Side-chain replacements in an antibody Fv against a PRC-barrel protein

The target, a PRC-barrel domain-containing protein or one domain of it: MIQMPPSGFGREILNRPILDGAGDTLGYLSDFIFDPRSGKVVSLLVLISEELDPALLPWPVKKGLLEVPVEEVAEISNAIRLHQ

The starting antibody Fv: VH: DVQLVESGGGLVQPGGSRKLSCAASGFTFSKYDMHWVRQAPEMGLEWVAYINHNSYVIYYGDTVKGRFTISRDNPKNTLFLQMTSLRSEDTAMYYCARALGEYSLIRRGMDYWGQGTSVTVSS VL: NIMLTQSPSSLAVSAGERVTMSCKSTQSLYYPYAKKNRLAWYQQKPGQSPKLLIYWASTRDSGVPDRFTGSGSGTDFTLTINSVQPEDLAVYYCHQNMMPSTFGGGTKLEIK

Modelled complex:
Amino acid sequence: MIQMPPSGFGREILNRPILDGAGDTLGYLSDFIFDPRSGKVVSLLVLISEELDPALLPWPVKKGLLEVPVEEVAEISNAIRLHQ
Amino acid sequence: DVQLVESGGGLVQPGGSRKLSCAASGFTFSKYDMHWVRQAPEMGLEWVAYINHNSYVIYYGDTVKGRFTISRDNPKNTLFLQMTSLRSEDTAMYYCARALGEYSLIRRGMDYWGQGTSVTVSS
Amino acid sequence: NIMLTQSPSSLAVSAGERVTMSCKSTQSLYYPYAKKNRLAWYQQKPGQSPKLLIYWASTRDSGVPDRFTGSGSGTDFTLTINSVQPEDLAVYYCHQNMMPSTFGGGTKLEIK
């Protein structure tokens, strides 16, 4: 798909792995939360493995999805790397 | 009946290239992360590369980074290792190995290994 | 990169004896989000491919005899064979899975 930078289809990054600061996979991108007033992405919603303990994760889990603030994103490529 | 069969080894000259294959059967290949591990003659094990089930997460050992490429063809149940710029220290038995657990994010270990394919880099 | 140091490099014991071997990591292998140490133990018998014994430091893989026990956390890990059998003749490797992954140098176990 050809798009002008910085634009792109949001669905193209769905299902990409979310990597923590150590490069370990926390889960896969499932959805976003947007602010309807600004149109900006606020958070990534991450489907996490049942092997992870939600109580030990640094961000809240709501309806089975880890809610990662967008400012935690360090890099987007084939994977979405977080700062921490 | 899990089975992993490596092929594509042999004699190659320094600076040459070789592509190894690993044919998987007896399990749903597309649900499992995979590794390459090598062992030089009379030496210990050296981890070479990792690829997750959908190829989005790939890691290499420092000694092969930039020269080797791990890949997989899930429809064909096949794992690959493309080797380039081969050196004498790359001489080893090369094993493919399956990571334990379907879609596992908390890596356990490598529960099934092939018999290996031998690569000899010699002038 | 995380380095693993195994000791001793080799040992010889009589069948029925208890054996312990050490694996020390230069960095913690503890993954706090799951409370697991990403350390595994492998057995390699002469002329064979490696076989998984223990993962997450202390969990035996399916079919592994209970005489094999893994313990330790963080940086210090131990494999114990409570009553060594003749078929346990092998080299034992520890392996860390905190990418990039590494193996220890191995401990060779011989049976007198």

Residues are numbered sequentially along each chain. Antibody residues carry VH or VL, and all others are the target's. Every structure and outcome here came from a model's predictions, not from an experiment.

The site combined acidic loop residues, D24 and E51, with hydrophobic side chains such as L26, Y28, L52 and L56. CDR-H2 lay against P17 and Y28, CDR-H3 reached both acids, and CDR-L1 covered D24 and several leucines. Each candidate was built on the current lead, initially this Fv, and compared with it.

Candidate 1. VH I106M/VL A34L seemed unfavorable to predicted binding. VH I106 had packed on E51 and L52 and hydrogen-bonded to E51 through its backbone, while VL A34 only grazed that pair. The candidate could not be placed reliably, perhaps because two longer side chains crowded the same spot.

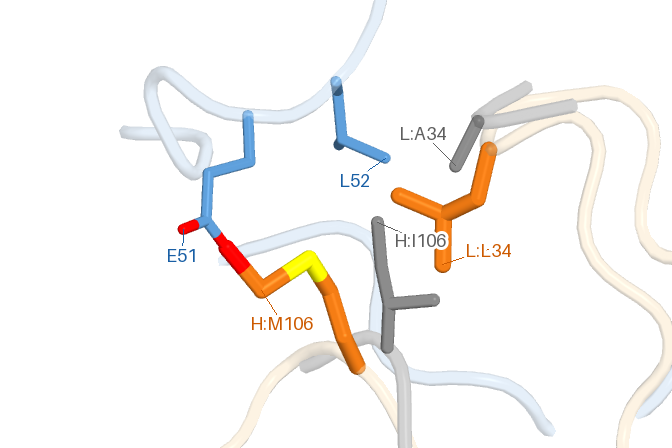
VH I106M/VL A34L beside E51 and L52, with old side chains gray, new ones orange and target residues blue. Each close-up shows one of several predicted models, with close polar atoms joined by dashes; the text follows the consensus of the predictions, so the two can differ.

Candidate 2. For VH S104D/VL Y31G, the computed binding verdict was worse. VH S104 had brushed E51, and VL Y31 had packed on D24 and L52. No dependable pose emerged. Aspartate may have repelled E51, and glycine removed a packing ring, but the two effects could not be separated.

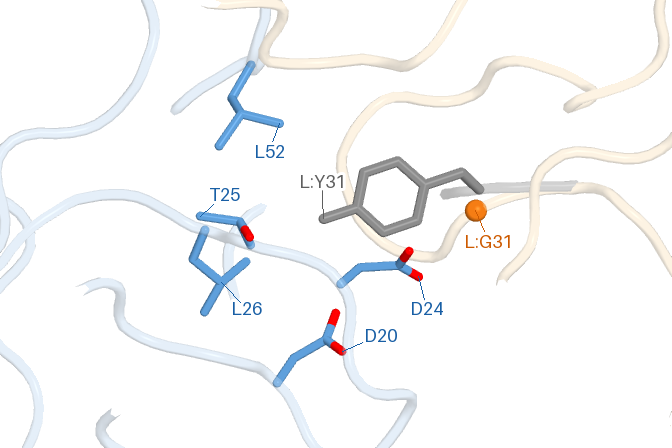
VL Y31G, overlaid on the earlier pose, near D20, D24 and L52.

Candidate 3. Under VL Y31L/K35R, predicted binding was impaired. Leucine replaced the ring lying on D24 and L52, and arginine replaced the lysine resting on L56. Although hydrophobic character and charge were respectively kept, the pose became uncertain, suggesting that shape mattered in CDR-L1.

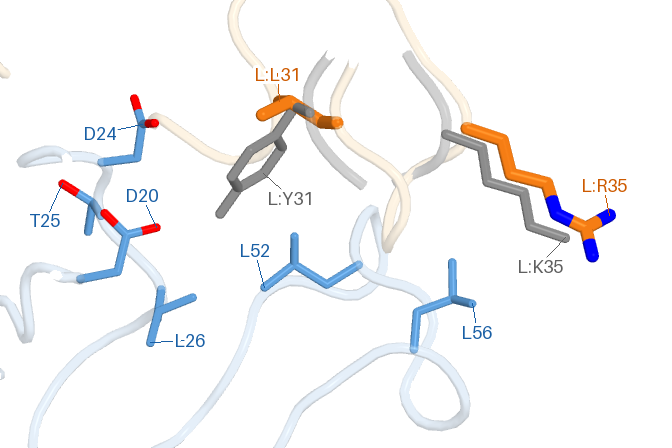
VL Y31L/K35R, overlaid on the earlier pose, near D24, L52 and L56.

Candidate 4. The model suggested that VH L105Y/VL R38I left affinity lower than before. VH L105 had packed on T25, Y28 and S49, and VL R38 had formed a salt bridge with D24. The new contacts were unresolved, but isoleucine cannot pair with an acid, and tyrosine needs more room than leucine.

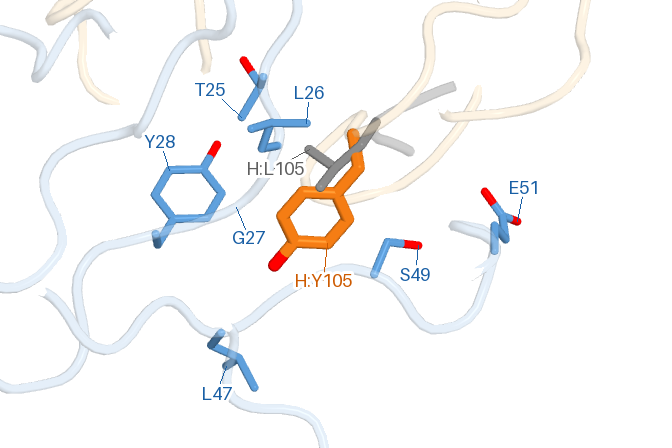
VH L105Y among T25, Y28, S49 and E51.

Candidate 5. After VL R38M alone, modelled binding moved downward, and no trustworthy pose remained. Methionine is long and flexible like arginine, but uncharged. Losing the salt bridge to D24 was therefore the likely cost.

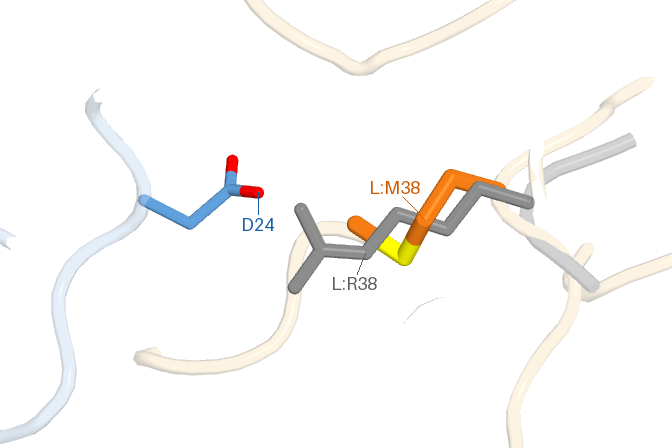
VL R38M beside D24.

Candidate 6. VL Y33W/K35G appeared to work against predicted binding. VL Y33 had packed on L26, L57 and P58, with a backbone hydrogen bond to D53, and VL K35 had leaned on L56. The model found no firm placement. Tryptophan may have fitted poorly, or glycine may have loosened the loop while uncovering L56.

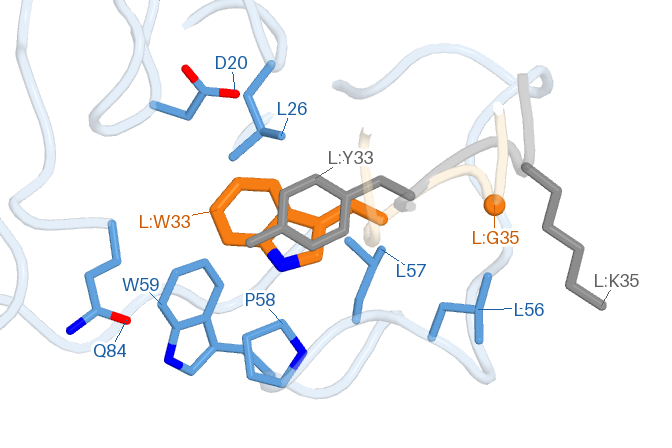
VL Y33W/K35G near L26, L56, L57 and P58.

Candidate 7. The verdict on VH L105I/VL R38Q was weaker predicted binding, with the pose in doubt. Isoleucine changed the branching of the side chain against T25, Y28 and S49. Glutamine can donate hydrogen bonds but cannot make a salt bridge with D24, so the result fitted a need for charge at VL 38.

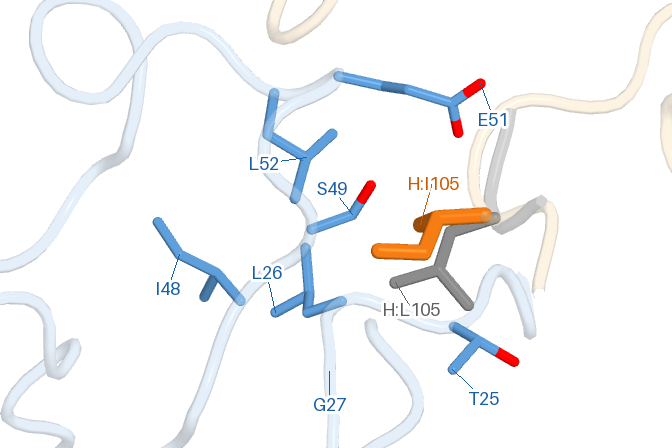
VH L105I, overlaid on the earlier pose, near T25, S49 and E51.

Candidate 8. With VH Y56F/VL P32I, computed binding suffered. VH Y56 had packed on R16 and P17, while VL P32 scarcely reached L56. The old contacts did not explain why the pose became unreliable, though the proline may have held CDR-L1 in shape.

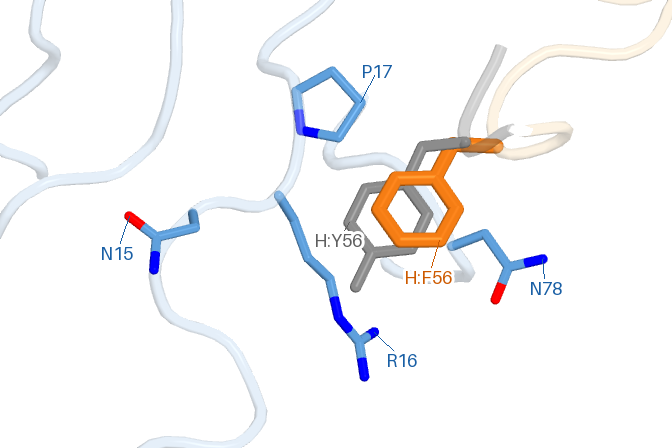
VH Y56F near R16, P17 and N78.

Candidate 9. The model suggested that VH N54Y/S104R lowered affinity. Both original residues were peripheral, VH N54 skimming N15 and Y28, and VH S104 skimming E51. Arginine might have paired with that acid, but no credible pose showed it, and either larger side chain could have been in the way.

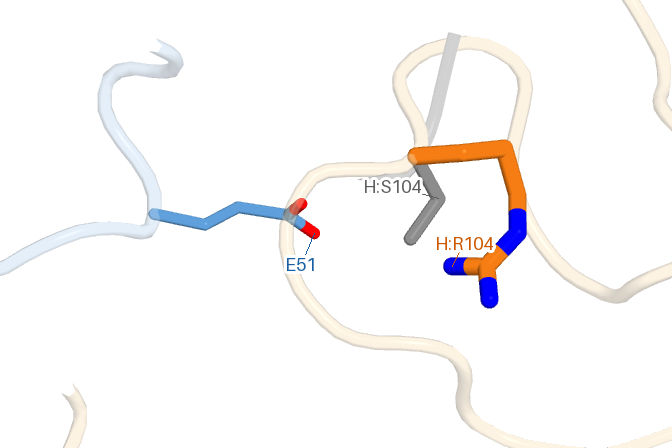
VH S104R, overlaid on the earlier pose, beside E51.

Candidate 10. After VL Y31L alone, predicted binding fell, and the complex could not be placed with confidence. This replacement from candidate 3 was thus unfavorable by itself. Leucine probably could not reproduce the flat ring's packing on D24 and L52, and it also lacks the hydroxyl.

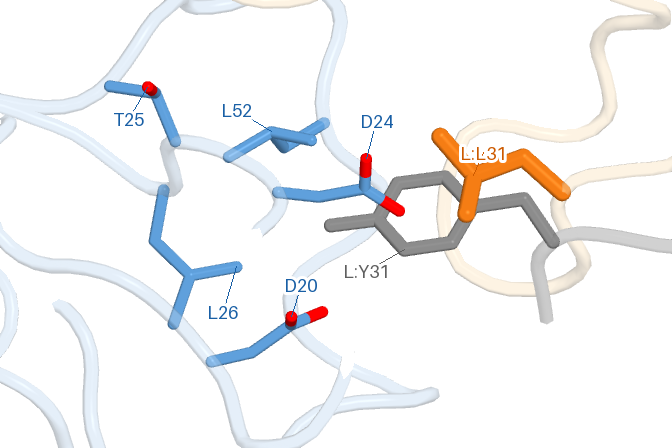
VL Y31L near D20, D24 and L52.

Candidate 11. VH L105K seemed favorable to predicted binding. Where leucine had packed on T25, Y28 and S49, lysine formed a salt bridge with E50 and packed on E51. A long side chain with a positive tip apparently suited this acidic stretch. The candidate became the current lead.

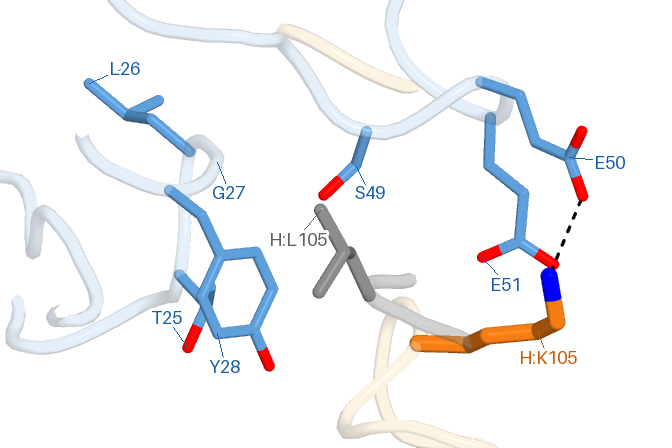
VH L105K near T25, Y28, E50 and E51.

Candidate 12. For VH Y59H/VL R38Y, the computed binding verdict was much worse. VH Y59 had hydrogen-bonded to the backbone of G23, and VL R38 had paired with D24. No settled pose resulted. The shorter histidine may have missed G23, and tyrosine again left VL 38 uncharged.

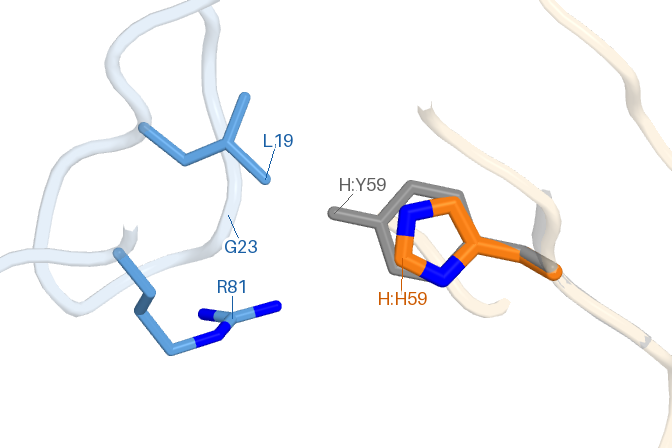
VH Y59H, overlaid on the earlier pose, near L19, G23 and R81.

Candidate 13. Under VH R107I/VL Y33W, predicted binding was severely impaired, and the placement was doubtful. Isoleucine removed the other salt bridge to D24, while tryptophan enlarged a ring packed against L26, L56, L57 and P58. Either could have been responsible.

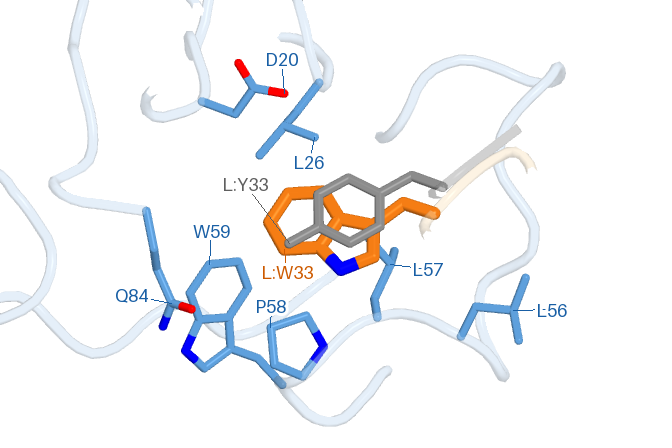
VL Y33W among L26, L56, L57 and P58.

Candidate 14. The model suggested that VL A34K/R38K left affinity far higher than before. VL K34 hydrogen-bonded to the backbone of E51, which alanine had only grazed. VL K38 kept the D24 salt bridge, consistent with a need for charge, and packed on A22. VH K105 gave up E50 but gained packing and a backbone hydrogen bond with T25. VH Y59 traded its G23 hydrogen bond for packing, and VH Y56 left R16. Neither lysine could be credited alone, and both entered the current lead.

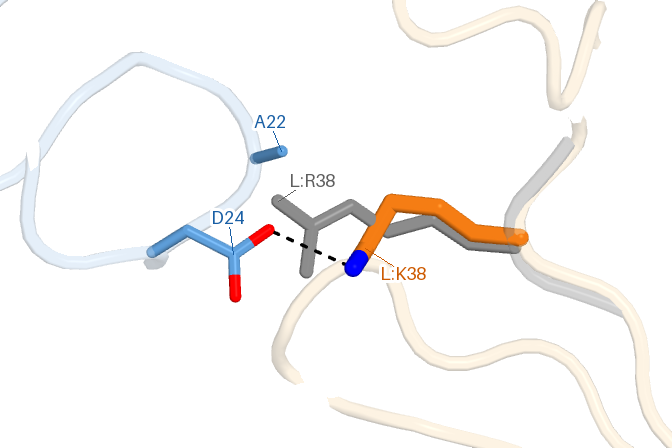
VL R38K near A22 and D24, with the old binder overlaid on the new pose.

Candidate 15. After VH Y56S/VL K35I, modelled binding dropped sharply. VH S56 still touched P17 and N78, and VL I35 still touched L56. Elsewhere, VH Y59 lost its packing on G23, VH K105 lost Y28, and VL Y33 lost a hydrogen bond to the backbone of Q84. The smaller side chains may have let the whole interface shift.

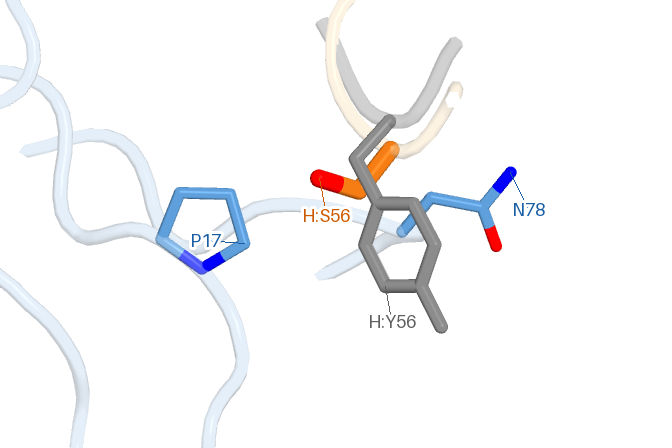
VH Y56S beside P17 and N78.

Candidate 16. VH Y59E/VL Y31P seemed strongly unfavorable to predicted binding and gave no reliable pose. VH Y59 had rested on G23, while VL Y31 by now hydrogen-bonded to D20 and packed on D20 and A22. Proline offers neither an aromatic ring nor a hydroxyl and constrains the backbone, a plausible cause, though glutamate's share was unknown.

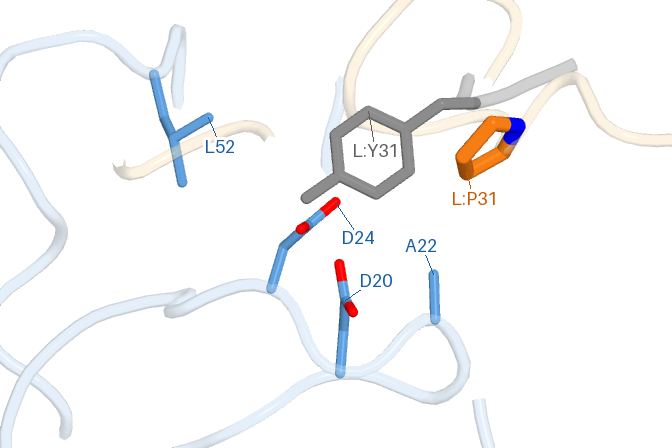
VL Y31P near D20, A22, D24 and L52.

Candidate 17. The verdict on VH Y59D/R108T was improved predicted binding. VH D59 exchanged packing on G23 for a salt bridge with R81, and the backbone of VH I58 also bonded to R81. VH T108 made no stable contact where arginine had paired with E51. VH I106 lost its E51 contacts and VH R107 its hydrogen bond to A22, while VH K105 gained packing on E51 and VL K34 on L52. The new links to R81 may have outweighed the losses, and both replacements were kept.

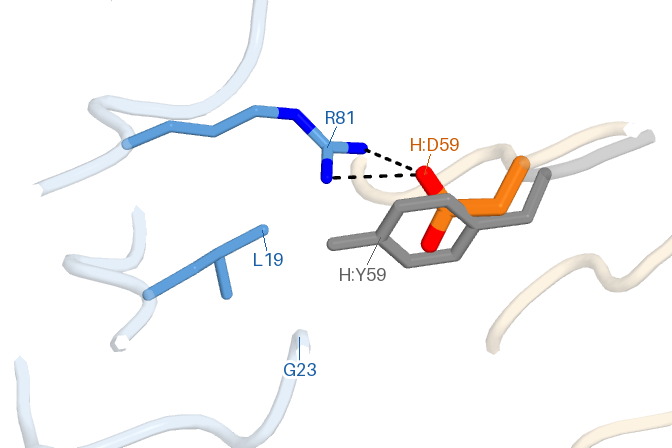
VH Y59D near L19, G23 and R81.

Candidate 17 was the best design overall. It carried VH Y59D/L105K/R108T and VL A34K/R38K, and was predicted to bind far better than the starting Fv, with a confidently modelled interface.

Its sequence: VH: DVQLVESGGGLVQPGGSRKLSCAASGFTFSKYDMHWVRQAPEMGLEWVAYINHNSYVIDYGDTVKGRFTISRDNPKNTLFLQMTSLRSEDTAMYYCARALGEYSKIRTGMDYWGQGTSVTVSS VL: NIMLTQSPSSLAVSAGERVTMSCKSTQSLYYPYKKKNKLAWYQQKPGQSPKLLIYWASTRDSGVPDRFTGSGSGTDFTLTINSVQPEDLAVYYCHQNMMPSTFGGGTKLEIK

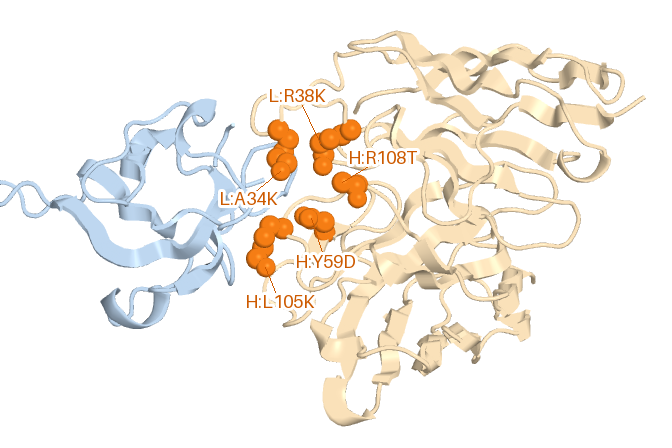
The final complex, with the target pale blue, the binder pale orange and side chains that differ from the start as orange spheres.

Against this target, the predictions favored long, positive side chains facing the acidic loops. VL 38 needed a charge for D24, with lysine or arginine serving, and every neutral replacement came in a poorer candidate. Lysine at VH 105 helped by itself and ended up against T25, Y28 and E51, while lysine at VL 34 reached the E51 backbone and L52. VH R107 finished with hydrogen bonds to G23 and D24. Charge was best matched locally, since the final design placed aspartate at VH 59 opposite R81 and did without arginine at VH 108.

The predictions also favored keeping the packing around these polar contacts: tyrosine at VL 31 on D20, A22 and D24, tyrosine at VL 33 on L26, L57 and P58, VH Y56 and VH V57 on P17, VH I106 on L52, and VL K35 on L56. The clearest things to avoid were neutralizing VL 38 and giving up the ring at VL 31. Tryptophan at VL 33, a small residue at VH 56 and changes at VL 35 were also suspect, although each was tried only alongside another replacement.